# Reading a helical interface: a minibinder against YrkD

The target is YrkD, a protein from Bacillales; the chain used here may be one domain of it. The binder is a 93-residue minibinder. Everything said here about structure or binding comes from computation, and none of it has been measured in a laboratory.

Target sequence: MADVKNKYEYPQETKNRLKRIEGQVRGVLKMMEEDKDCKDVITQLSAARSAMDRAIGYIVAKNLETCIREAKEEGESAEELINEAVNMIVKSR

Starting design: HSVTEDDFKELLSLLLRVFQDLRDDPEKAQEDLKEIEDRLKDLGFTDFDFSGKADILFDRFLGGGGDNYDDFFDLLLDIFDFITREYDKFKNQ

This is the structural model for those sequences.
């Protein structure tokens, strides 16, 4: 049977977080093109990195919400799914 | 004074449970958040006010129909950012 529906659809809120980060990175590039001070460029770039780390937490939490809802419908425990999500975050560091 | 890998895993597990329980079991979510604060206190981190902010948000969330869900979710992400930064410091010692 063909996979007509993509099971890996991300919520719009998740994509909006990535769009904000994209704008932050674009803003850093603009600062470089304007010859802004290196300290200011690094400060803004560090803010973008922090936003990416925060987005990882958000994405993991939202994906876990979906997985746990499906496990509950099948009468299964969420504990292993939470442990897998924790390990995913730890590995991202 | 530091967040080891085992500490980080335990704190992440509790935090992900808060995210999952917020909508369906807010009393459990509140209990788990207080446990996060207690564990952070036991690790020597006492210069923060998650408890006061959380109590206000939980009161509004439970009584107000969820209008402040984004604010509460942002508080949880702030906690995520905090424990991630402290773990990164431990890793880089």
């Amino acid at each position: 049977m063909a996979d007509v529906k993509n099971k890996y659809e991300y919520p719009q809120e998740t994509k909006n977080r990535l769009k904000r980060i994209e704008g932050q990175v674009r803003g850093v590039l603009k600062m470089m093109e304007e010859d802004k001070d290196c300290k200011d460029v690094i400060t803004q770039l560090s803010a973008a990195r922090s936003a990416m780390d925060r987005a990882i937490g958000y994405i993991v939490a939202k994906n876990l919400e979906t997985c746990i809802r499906e496990a509950k419908e099948e009468g299964e425990s969420a504990e292993e799914l939470i442990n897998e999500a924790v390990n995913m975050i730890v590995k991202s560091r | 004074h530091s967040v080891t890998e085992d500490d980080f895993k335990e704190l992440l597990s509790l935090l992900l449970r808060v995210f999952q329980d917020l909508r369906d079991d807010p009393e459990k979510a509140q209990e788990d958040l207080k446990e996060i604060e207690d564990r952070l206190k036991d690790l020597g981190f006492t210069d923060f006010d998650f408890s006061g902010k959380a109590d206000i948000l939980f009161d509004r969330f439970l009584g107000g129909g969820g209008d402040n869900y984004d604010d509460f979710f942002d508080l949880l992400l702030d906690i995520f950012d905090f424990i991630t930064r402290e773990y990164d410091k431990f890793k880089n010692q």

The starting design lays two of its helices, helix 1 and helix 4, against the target. Helix 1 uses Phe8, Lys9, Leu12 and Leu16 to cover a greasy strip of target residues that includes Ala61, Leu64, Ile82, Ala85, Val86, Ile89 and Val90. Further along, binder Gln20 and Arg23 reach the more polar neighbourhood of target Lys62 and Glu65. Helix 4 combines two kinds of contact. Its Phe73, Leu77 and Phe80 rest on target Arg54, Gly57, Tyr58 and Ile89, while Asp74, Asp78 and Asp81 pair with the positive charge of target Arg54. Near the end of helix 4, Thr84, Tyr87, Asp88 and Lys91 gather around Arg93, the target's last residue.

Each round below changes one or two binder residues in the best design so far, and the result is compared with that design.

## The polar edge of helix 1

What happens if Arg23Pro/Asp67Gly is introduced? Binder Arg23, in helix 1, forms a salt bridge with target Glu65, although it also sits near the like-charged Lys62. Binder Asp67 is in a loop and has no steady contact with the target. The pair is predicted to be deleterious, so the starting design remains the best design so far. Pro23 has only a slight contact with Glu65, and Gly67 still touches nothing. Proline carries no charge and fits poorly inside a helix, which probably explains at least part of the loss, but the two changes are not separated.

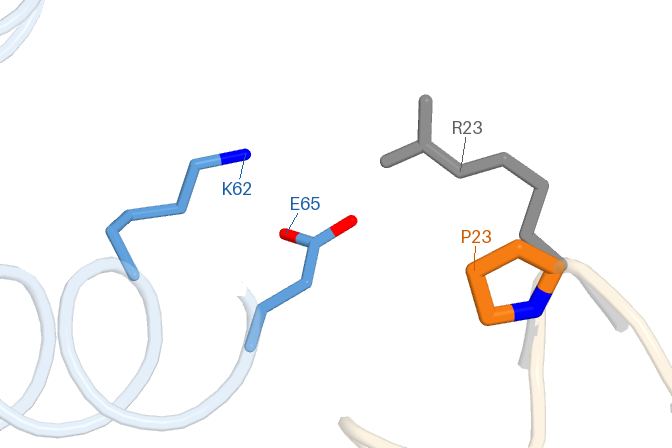
Close-up of Arg23Pro, with the old side chain in gray, the new one in orange and target residues Lys62 and Glu65 in blue. Each close-up shows one of several predicted models, with close polar atoms joined by dashes; some don't hold up in repeat predictions, and the text doesn't count them.

What does Ser13Val/Thr84Trp do? Binder Ser13, in helix 1, makes only slight contact with target Ile82 and Val86. Binder Thr84, in helix 4, rests against target Arg93. Together the changes are predicted to be strongly deleterious, and the best design so far stays as it was. The model no longer places this variant reliably on the target, so its new contacts cannot be read. Tryptophan is far bulkier than threonine and may not fit, but valine could share the blame.

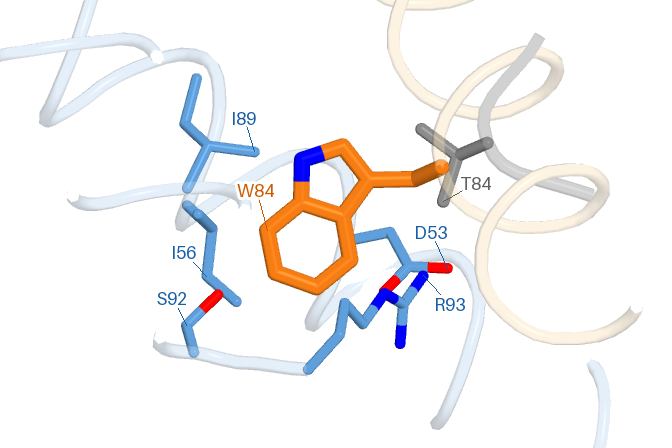
Close-up of Thr84Trp, with target residues Asp53, Ile56, Ile89, Ser92 and Arg93.

Can a greasy side chain replace a polar one in Gln20Val? Gln20 lies in helix 1, where its side chain hydrogen-bonds to the backbone of target Ala61 and Glu65 and also rests on Leu64, Glu65 and Ile68. The change is predicted to be neutral, and it is not carried forward. Val20 keeps all three packing contacts but cannot make the hydrogen bonds. The retained packing may offset their loss.

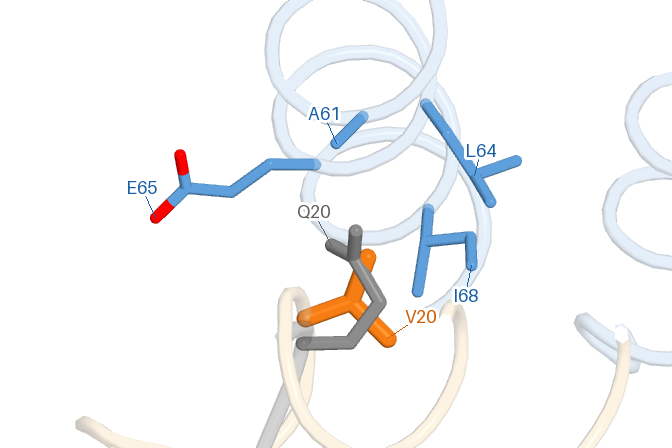
Close-up of Gln20Val, with target residues Ala61, Leu64, Glu65 and Ile68.

## The greasy core shared by helices 1 and 4

Does the ring matter at binder position 73? Phe73, in helix 4, packs against target Tyr58, and Phe73Met swaps the aromatic ring for a flexible chain. The predicted effect is neutral, and the best design so far keeps its phenylalanine. Met73 still covers Tyr58, though the hydrogen bond from the backbone of binder Asp74 to target Arg54 disappears. Both side chains are large and greasy, which is likely why the swap costs little.

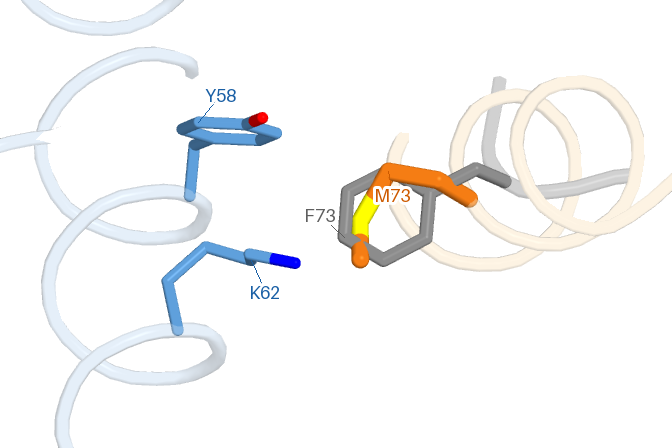
Close-up of Phe73Met, with target residues Tyr58 and Lys62.

What if two leucines are reshaped at once, as Leu12Phe/Leu77Met? Leu12, in helix 1, covers target Val86 and Ile89; Leu77, in helix 4, covers Arg54 and Tyr58. This pair is expected to be deleterious, and neither change is kept. Yet Phe12 adds contact with Val90, Met77 adds Gly57, and binder Tyr87 gains Val90. In exchange, binder Glu5 loses Val90, and Phe8 loses both Ile89 and Val90. The larger Phe12 may crowd its neighbours, but the contacts do not settle which change does the harm.

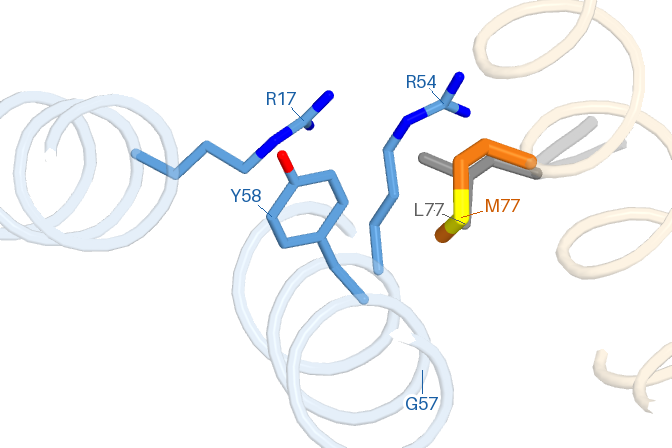
Close-up of Leu77Met, with target residues Arg17, Arg54, Gly57 and Tyr58.

How does a negative charge fare in Leu16Glu? Leu16 sits in the middle of helix 1's contact surface, packed against target Ala61, Leu64, Ile82 and Ala85. The prediction is strongly deleterious, and leucine stays in the best design so far. The binder can no longer be placed with confidence, which leaves no contacts to compare. A charged side chain is a poor match for such greasy surroundings, and that is the likely reason.

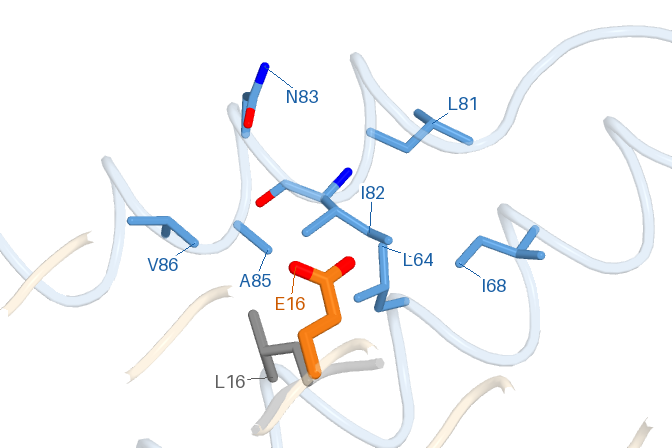
Close-up of Leu16Glu, with the variant laid onto the earlier design's pose, and target residues Leu64, Ile68, Leu81, Ile82, Asn83, Ala85 and Val86.

How much of Leu77 is needed? Leu77Ala trims the side chain that covers target Arg54 and Tyr58 from helix 4. The modelled result is strongly deleterious, and the change is dropped. Ala77 has only a faint contact with Arg54 and none with Tyr58. Elsewhere, binder Leu16 loses Ala85, while Gln20 loses Leu64 and its hydrogen bond to the backbone of Ala61. Alanine is probably too small to fill the space.

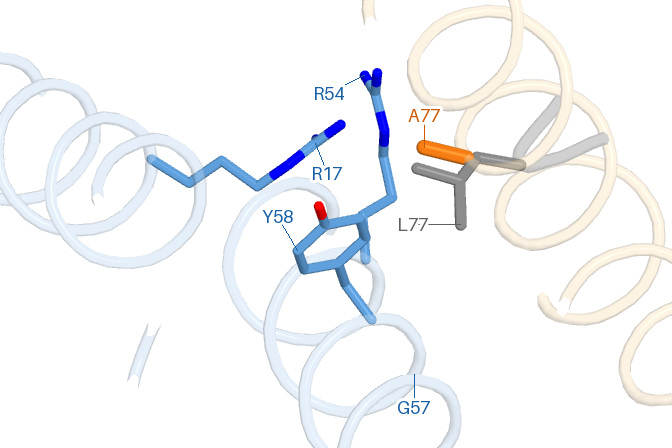
Close-up of Leu77Ala, with target residues Arg17, Arg54, Gly57 and Tyr58.

Could position 9 be purely greasy, as in Lys9Val? Lys9, in helix 1, lays its long side chain across target Val86 and Val90. The change is predicted to be deleterious, and lysine is retained. Val9 still meets Val86 but no longer Val90, and binder Glu5 loses Val90 too. Valine's shorter side chain is the plausible cause, as it covers less of the target.

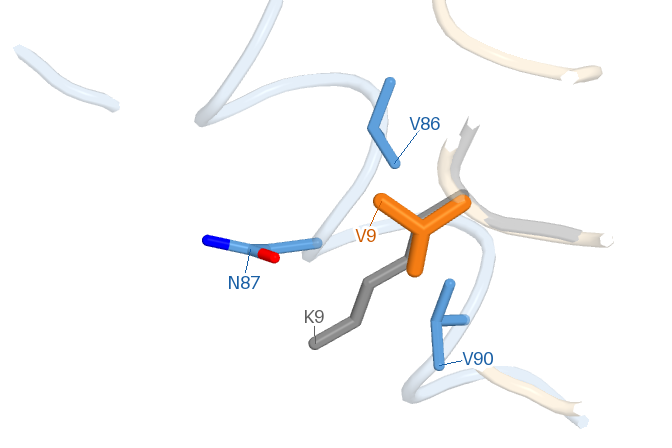
Close-up of Lys9Val, with target residues Val86, Asn87 and Val90.

What about Ser13Ile/Leu77Glu, which adds grease to helix 1 and charge to helix 4? Ser13 has slight contact with target Ile82 and Val86, while Leu77 packs on Arg54 and Tyr58. The combination is predicted to be strongly deleterious, leaving the best design so far untouched. On paper it gains something: Ile13 packs on Ile82, and Glu77 forms salt bridges with target Arg17 and Arg54. But Glu77 no longer covers Tyr58, and contacts made by binder Phe8, Leu16 and Asp74 are lost. New salt bridges apparently do not repay the lost greasy contact, though Ile13 may contribute to the harm.

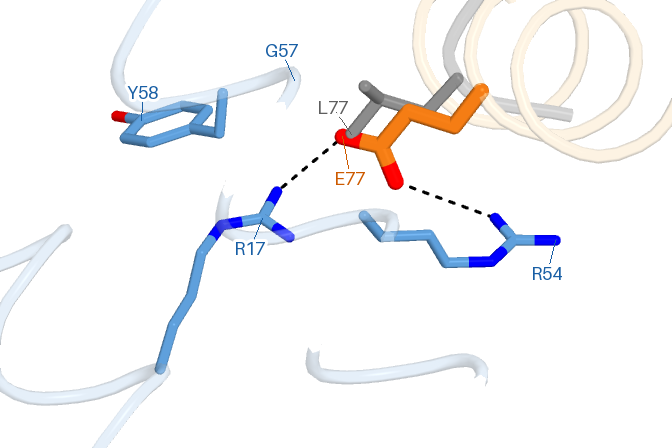
Close-up of Leu77Glu, with target residues Arg17, Arg54, Gly57 and Tyr58.

## The far end of helix 4

Can a residue that does not touch the target matter? Phe90Trp enlarges an aromatic side chain in helix 4 that has no steady target contact. It is predicted to be beneficial, and the variant becomes the best design so far. Trp90 does not touch the target either. Around it, binder Leu77 gains Gly57 and Tyr87 gains Val90, while Glu5 loses Val90 and Phe8 loses Ile89 and Val90. Very similar shifts accompanied the unfavourable Leu12Phe/Leu77Met, so the contacts do not explain this gain.

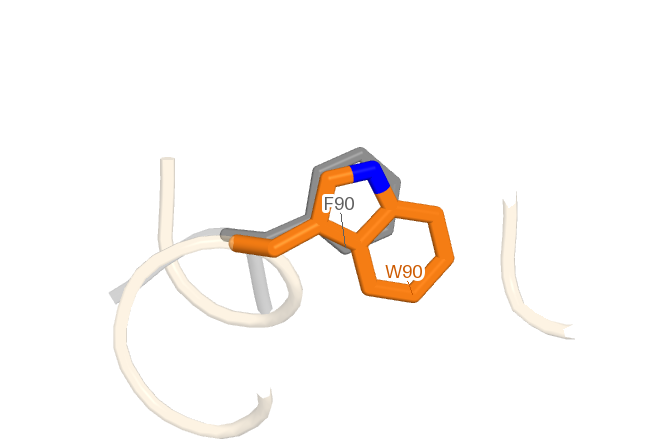
Close-up of Phe90Trp, where no target residue is close enough to be drawn.

With Trp90 in place, what does Lys9Arg/Leu77Phe do? Lys9 packs on target Val86 and Val90, and Leu77 now covers Arg54, Gly57 and Tyr58. The predicted effect is neutral, so the pair is left out. Arg9 keeps both valines and adds a hydrogen bond to Asn87. Phe77 covers target Arg17, Arg54 and Tyr58 but not Gly57, and binder Phe73 loses Tyr58 and Lys62. Both replacements keep the broad character of the originals, one long and positive, the other large and greasy, which may be why the balance holds.

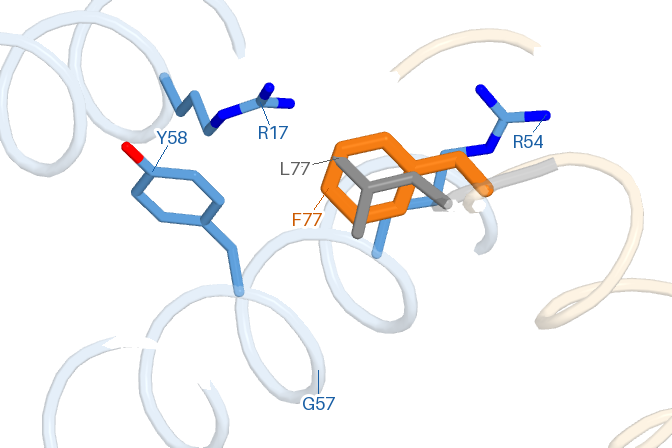
Close-up of Leu77Phe, with target residues Arg17, Arg54, Gly57 and Tyr58.

What does Tyr87His change? Tyr87, in helix 4, packs against target Val90 and Arg93. The variant is predicted to be strongly deleterious, and tyrosine stays. His87 has only slight contact with Arg93 and none with Val90. Histidine is aromatic too, but smaller and more polar, so it probably covers the two residues less well.

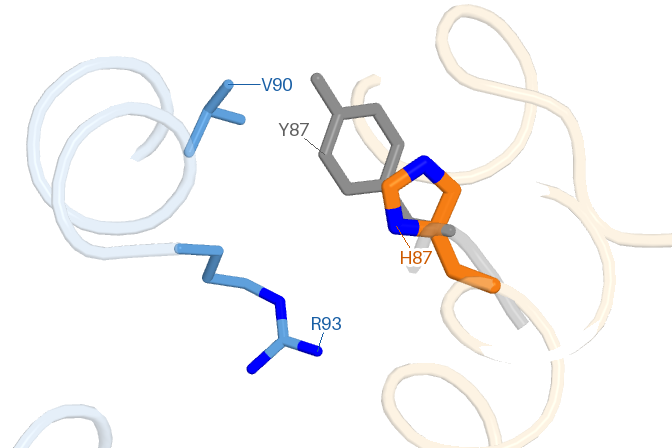
Close-up of Tyr87His, with target residues Val90 and Arg93.

## The charges around target Arg54

What follows from Arg17Ala/Asp81Glu? Binder Arg17, in helix 1, rests on target Ile82. Asp81, in helix 4, packs on target Arg54 and forms a salt bridge with it. The pair is predicted to be neutral, and the best design so far does not change. Ala17 has only slight contact with Ile82. Glu81 reaches target Ser50, with a hydrogen bond, and still packs on Arg54, but loses the salt bridge and comes near the like-charged Asp53. Gains and losses may cancel, though the two changes cannot be judged separately.

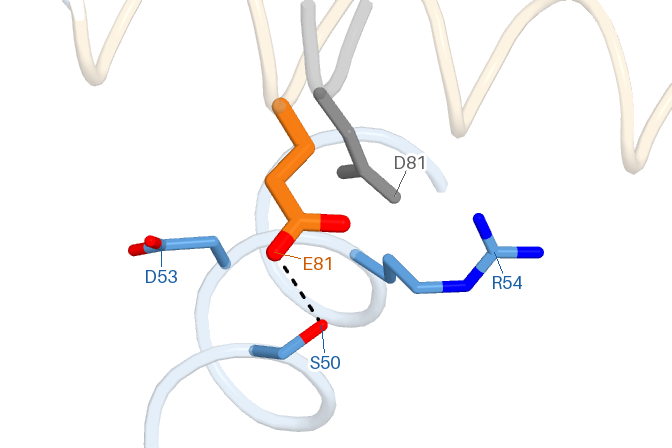
Close-up of Asp81Glu, with target residues Ser50, Asp53 and Arg54.

Would a polar side chain of fair length serve at position 77? Leu77Gln replaces the leucine that covers target Arg54, Gly57 and Tyr58. The prediction is again strongly deleterious, and leucine remains. Gln77 makes only slight contact with those three and with target Arg17. Binder Phe73 also loses Tyr58. Glutamine is not short, so polarity is the likelier problem.

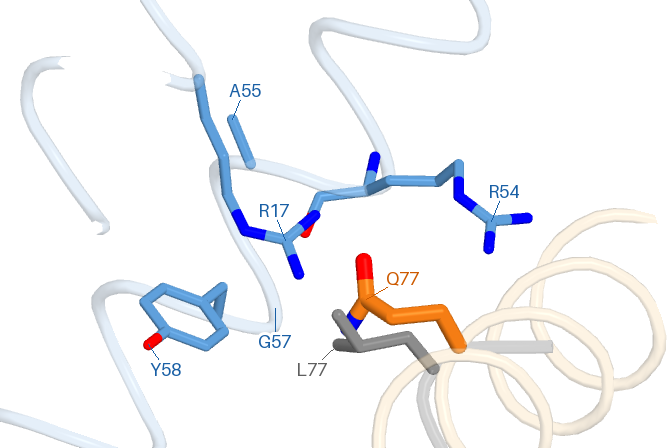
Close-up of Leu77Gln, with target residues Arg17, Arg54, Ala55, Gly57 and Tyr58.

And if Leu16 loses its side chain altogether, as Leu16Gly? In the best design so far it packs on target Leu64, Ile82 and Ala85. Removing it is predicted to be strongly deleterious, and the change is not adopted. As with Leu16Glu, the model cannot settle on a reliable placement. Glycine leaves nothing to cover the greasy surface and also tends to loosen a helix; either could contribute.

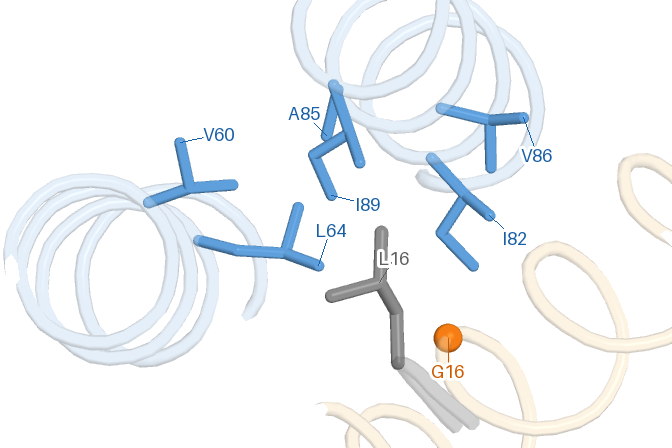
Close-up of Leu16Gly, with target residues Val60, Leu64, Ile82, Ala85, Val86 and Ile89.

What does one extra carbon do in Leu33Val/Asp74Glu? Leu33, in helix 2, has no steady target contact. Asp74, in helix 4, forms a salt bridge with target Arg17, and its backbone hydrogen-bonds to Arg54. The pair is predicted to be beneficial and becomes the best design so far. Glu74 forms salt bridges with both arginines and keeps the backbone hydrogen bond, while binder Tyr69 gains a hydrogen bond to Lys62. Glutamate's longer side chain may help it serve both positive charges, but a contribution from Val33 cannot be excluded.

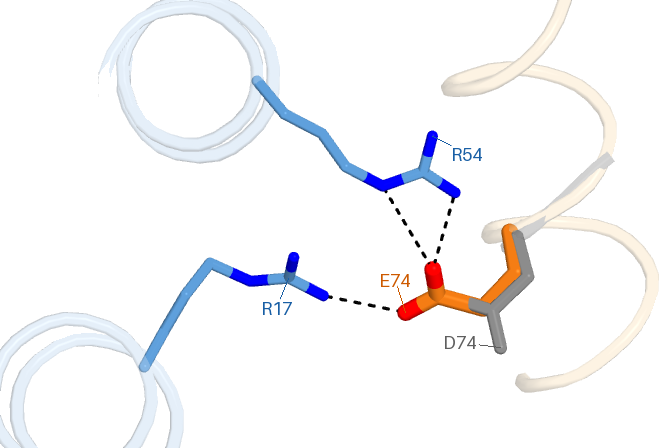
Close-up of Asp74Glu, with target residues Arg17 and Arg54.

Does Gln20Val behave the same way in this new setting? Gln20 now packs on target Leu64, Glu65 and Ile68, and its side chain hydrogen-bonds to the backbone of Glu65. This time the change is expected to be deleterious, and glutamine is kept. Val20 retains Leu64 and Ile68 but loses both the hydrogen bond and the packing on Glu65. In the earlier test the Glu65 packing survived, which may account for the difference.

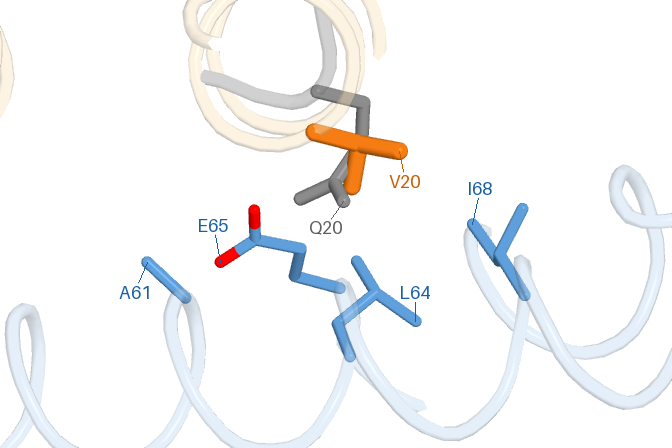
Close-up of Gln20Val in the later design, with target residues Ala61, Leu64, Glu65 and Ile68.

Finally, what does Val18Ala/Asp81Glu do? Val18, in helix 1, has no steady target contact, and Asp81 both packs on target Arg54 and forms a salt bridge with it. The effect is predicted to be neutral, so neither change is adopted. Glu81 keeps the salt bridge and reaches Ser50, but stops packing on Arg54 and again sits near Asp53. Binder Gln20 also loses its hydrogen bond to the backbone of Glu65. The mix of gains and losses is consistent with little net change.

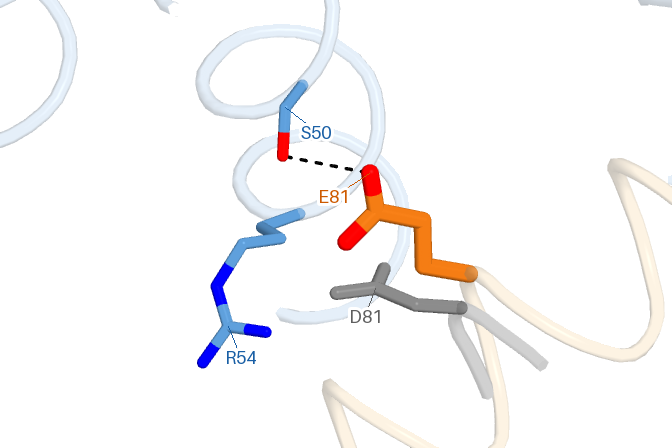
Close-up of Asp81Glu in the later design, with target residues Ser50 and Arg54.

The overall best is therefore the starting design with Phe90Trp and Leu33Val/Asp74Glu. It is predicted to be better than the start, with a confidently modelled interface; whether it binds in reality is unknown.

Final design: HSVTEDDFKELLSLLLRVFQDLRDDPEKAQEDVKEIEDRLKDLGFTDFDFSGKADILFDRFLGGGGDNYDDFFELLLDIFDFITREYDKWKNQ

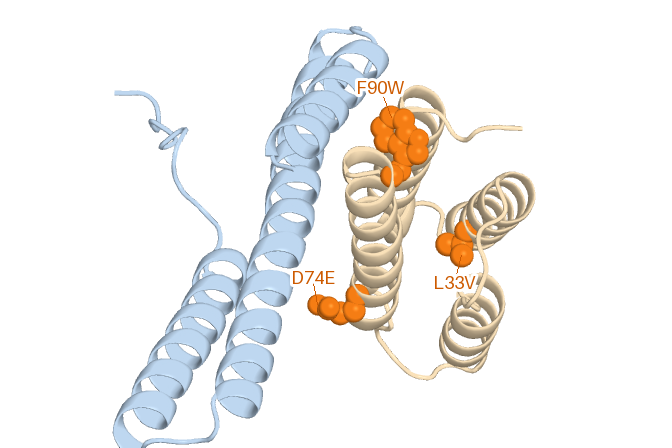
The whole final complex, with the target in pale blue, the binder in pale orange and the side chains that differ from the start shown as orange spheres.

## What this target wants from a binder

The predictions favor a greasy core edged with well-placed charge. Binder position 16 should hold a large greasy residue, since both glutamate and glycine fail there. Position 77 needs the same: alanine and glutamine fail alone, glutamate fails alongside another change, and phenylalanine is tolerated in a pair. Methionine there appears only in an unfavourable pair, so its own effect is unclear. Position 73 accepts phenylalanine or methionine.

At position 9, a long, positively charged side chain looks safer than short valine. Tyrosine suits position 87, against target Val90 and Arg93, better than histidine. Glutamine is the safer choice at position 20, though its advantage over valine depends on the rest of the design.

Around target Arg17 and Arg54, negative charge on helix 4 is favored. Glutamate at position 74 is promising, with its credit shared with Val33, while aspartate and glutamate at position 81 look roughly interchangeable in the pairs tested. That charge belongs beside the greasy contacts, not in place of Leu77.

It seems wise to avoid proline at position 23 and tryptophan at position 84, although each was tested only with a partner. Trp90 adds a caution: a residue with no target contact can still shift the prediction, and the contacts may not say why.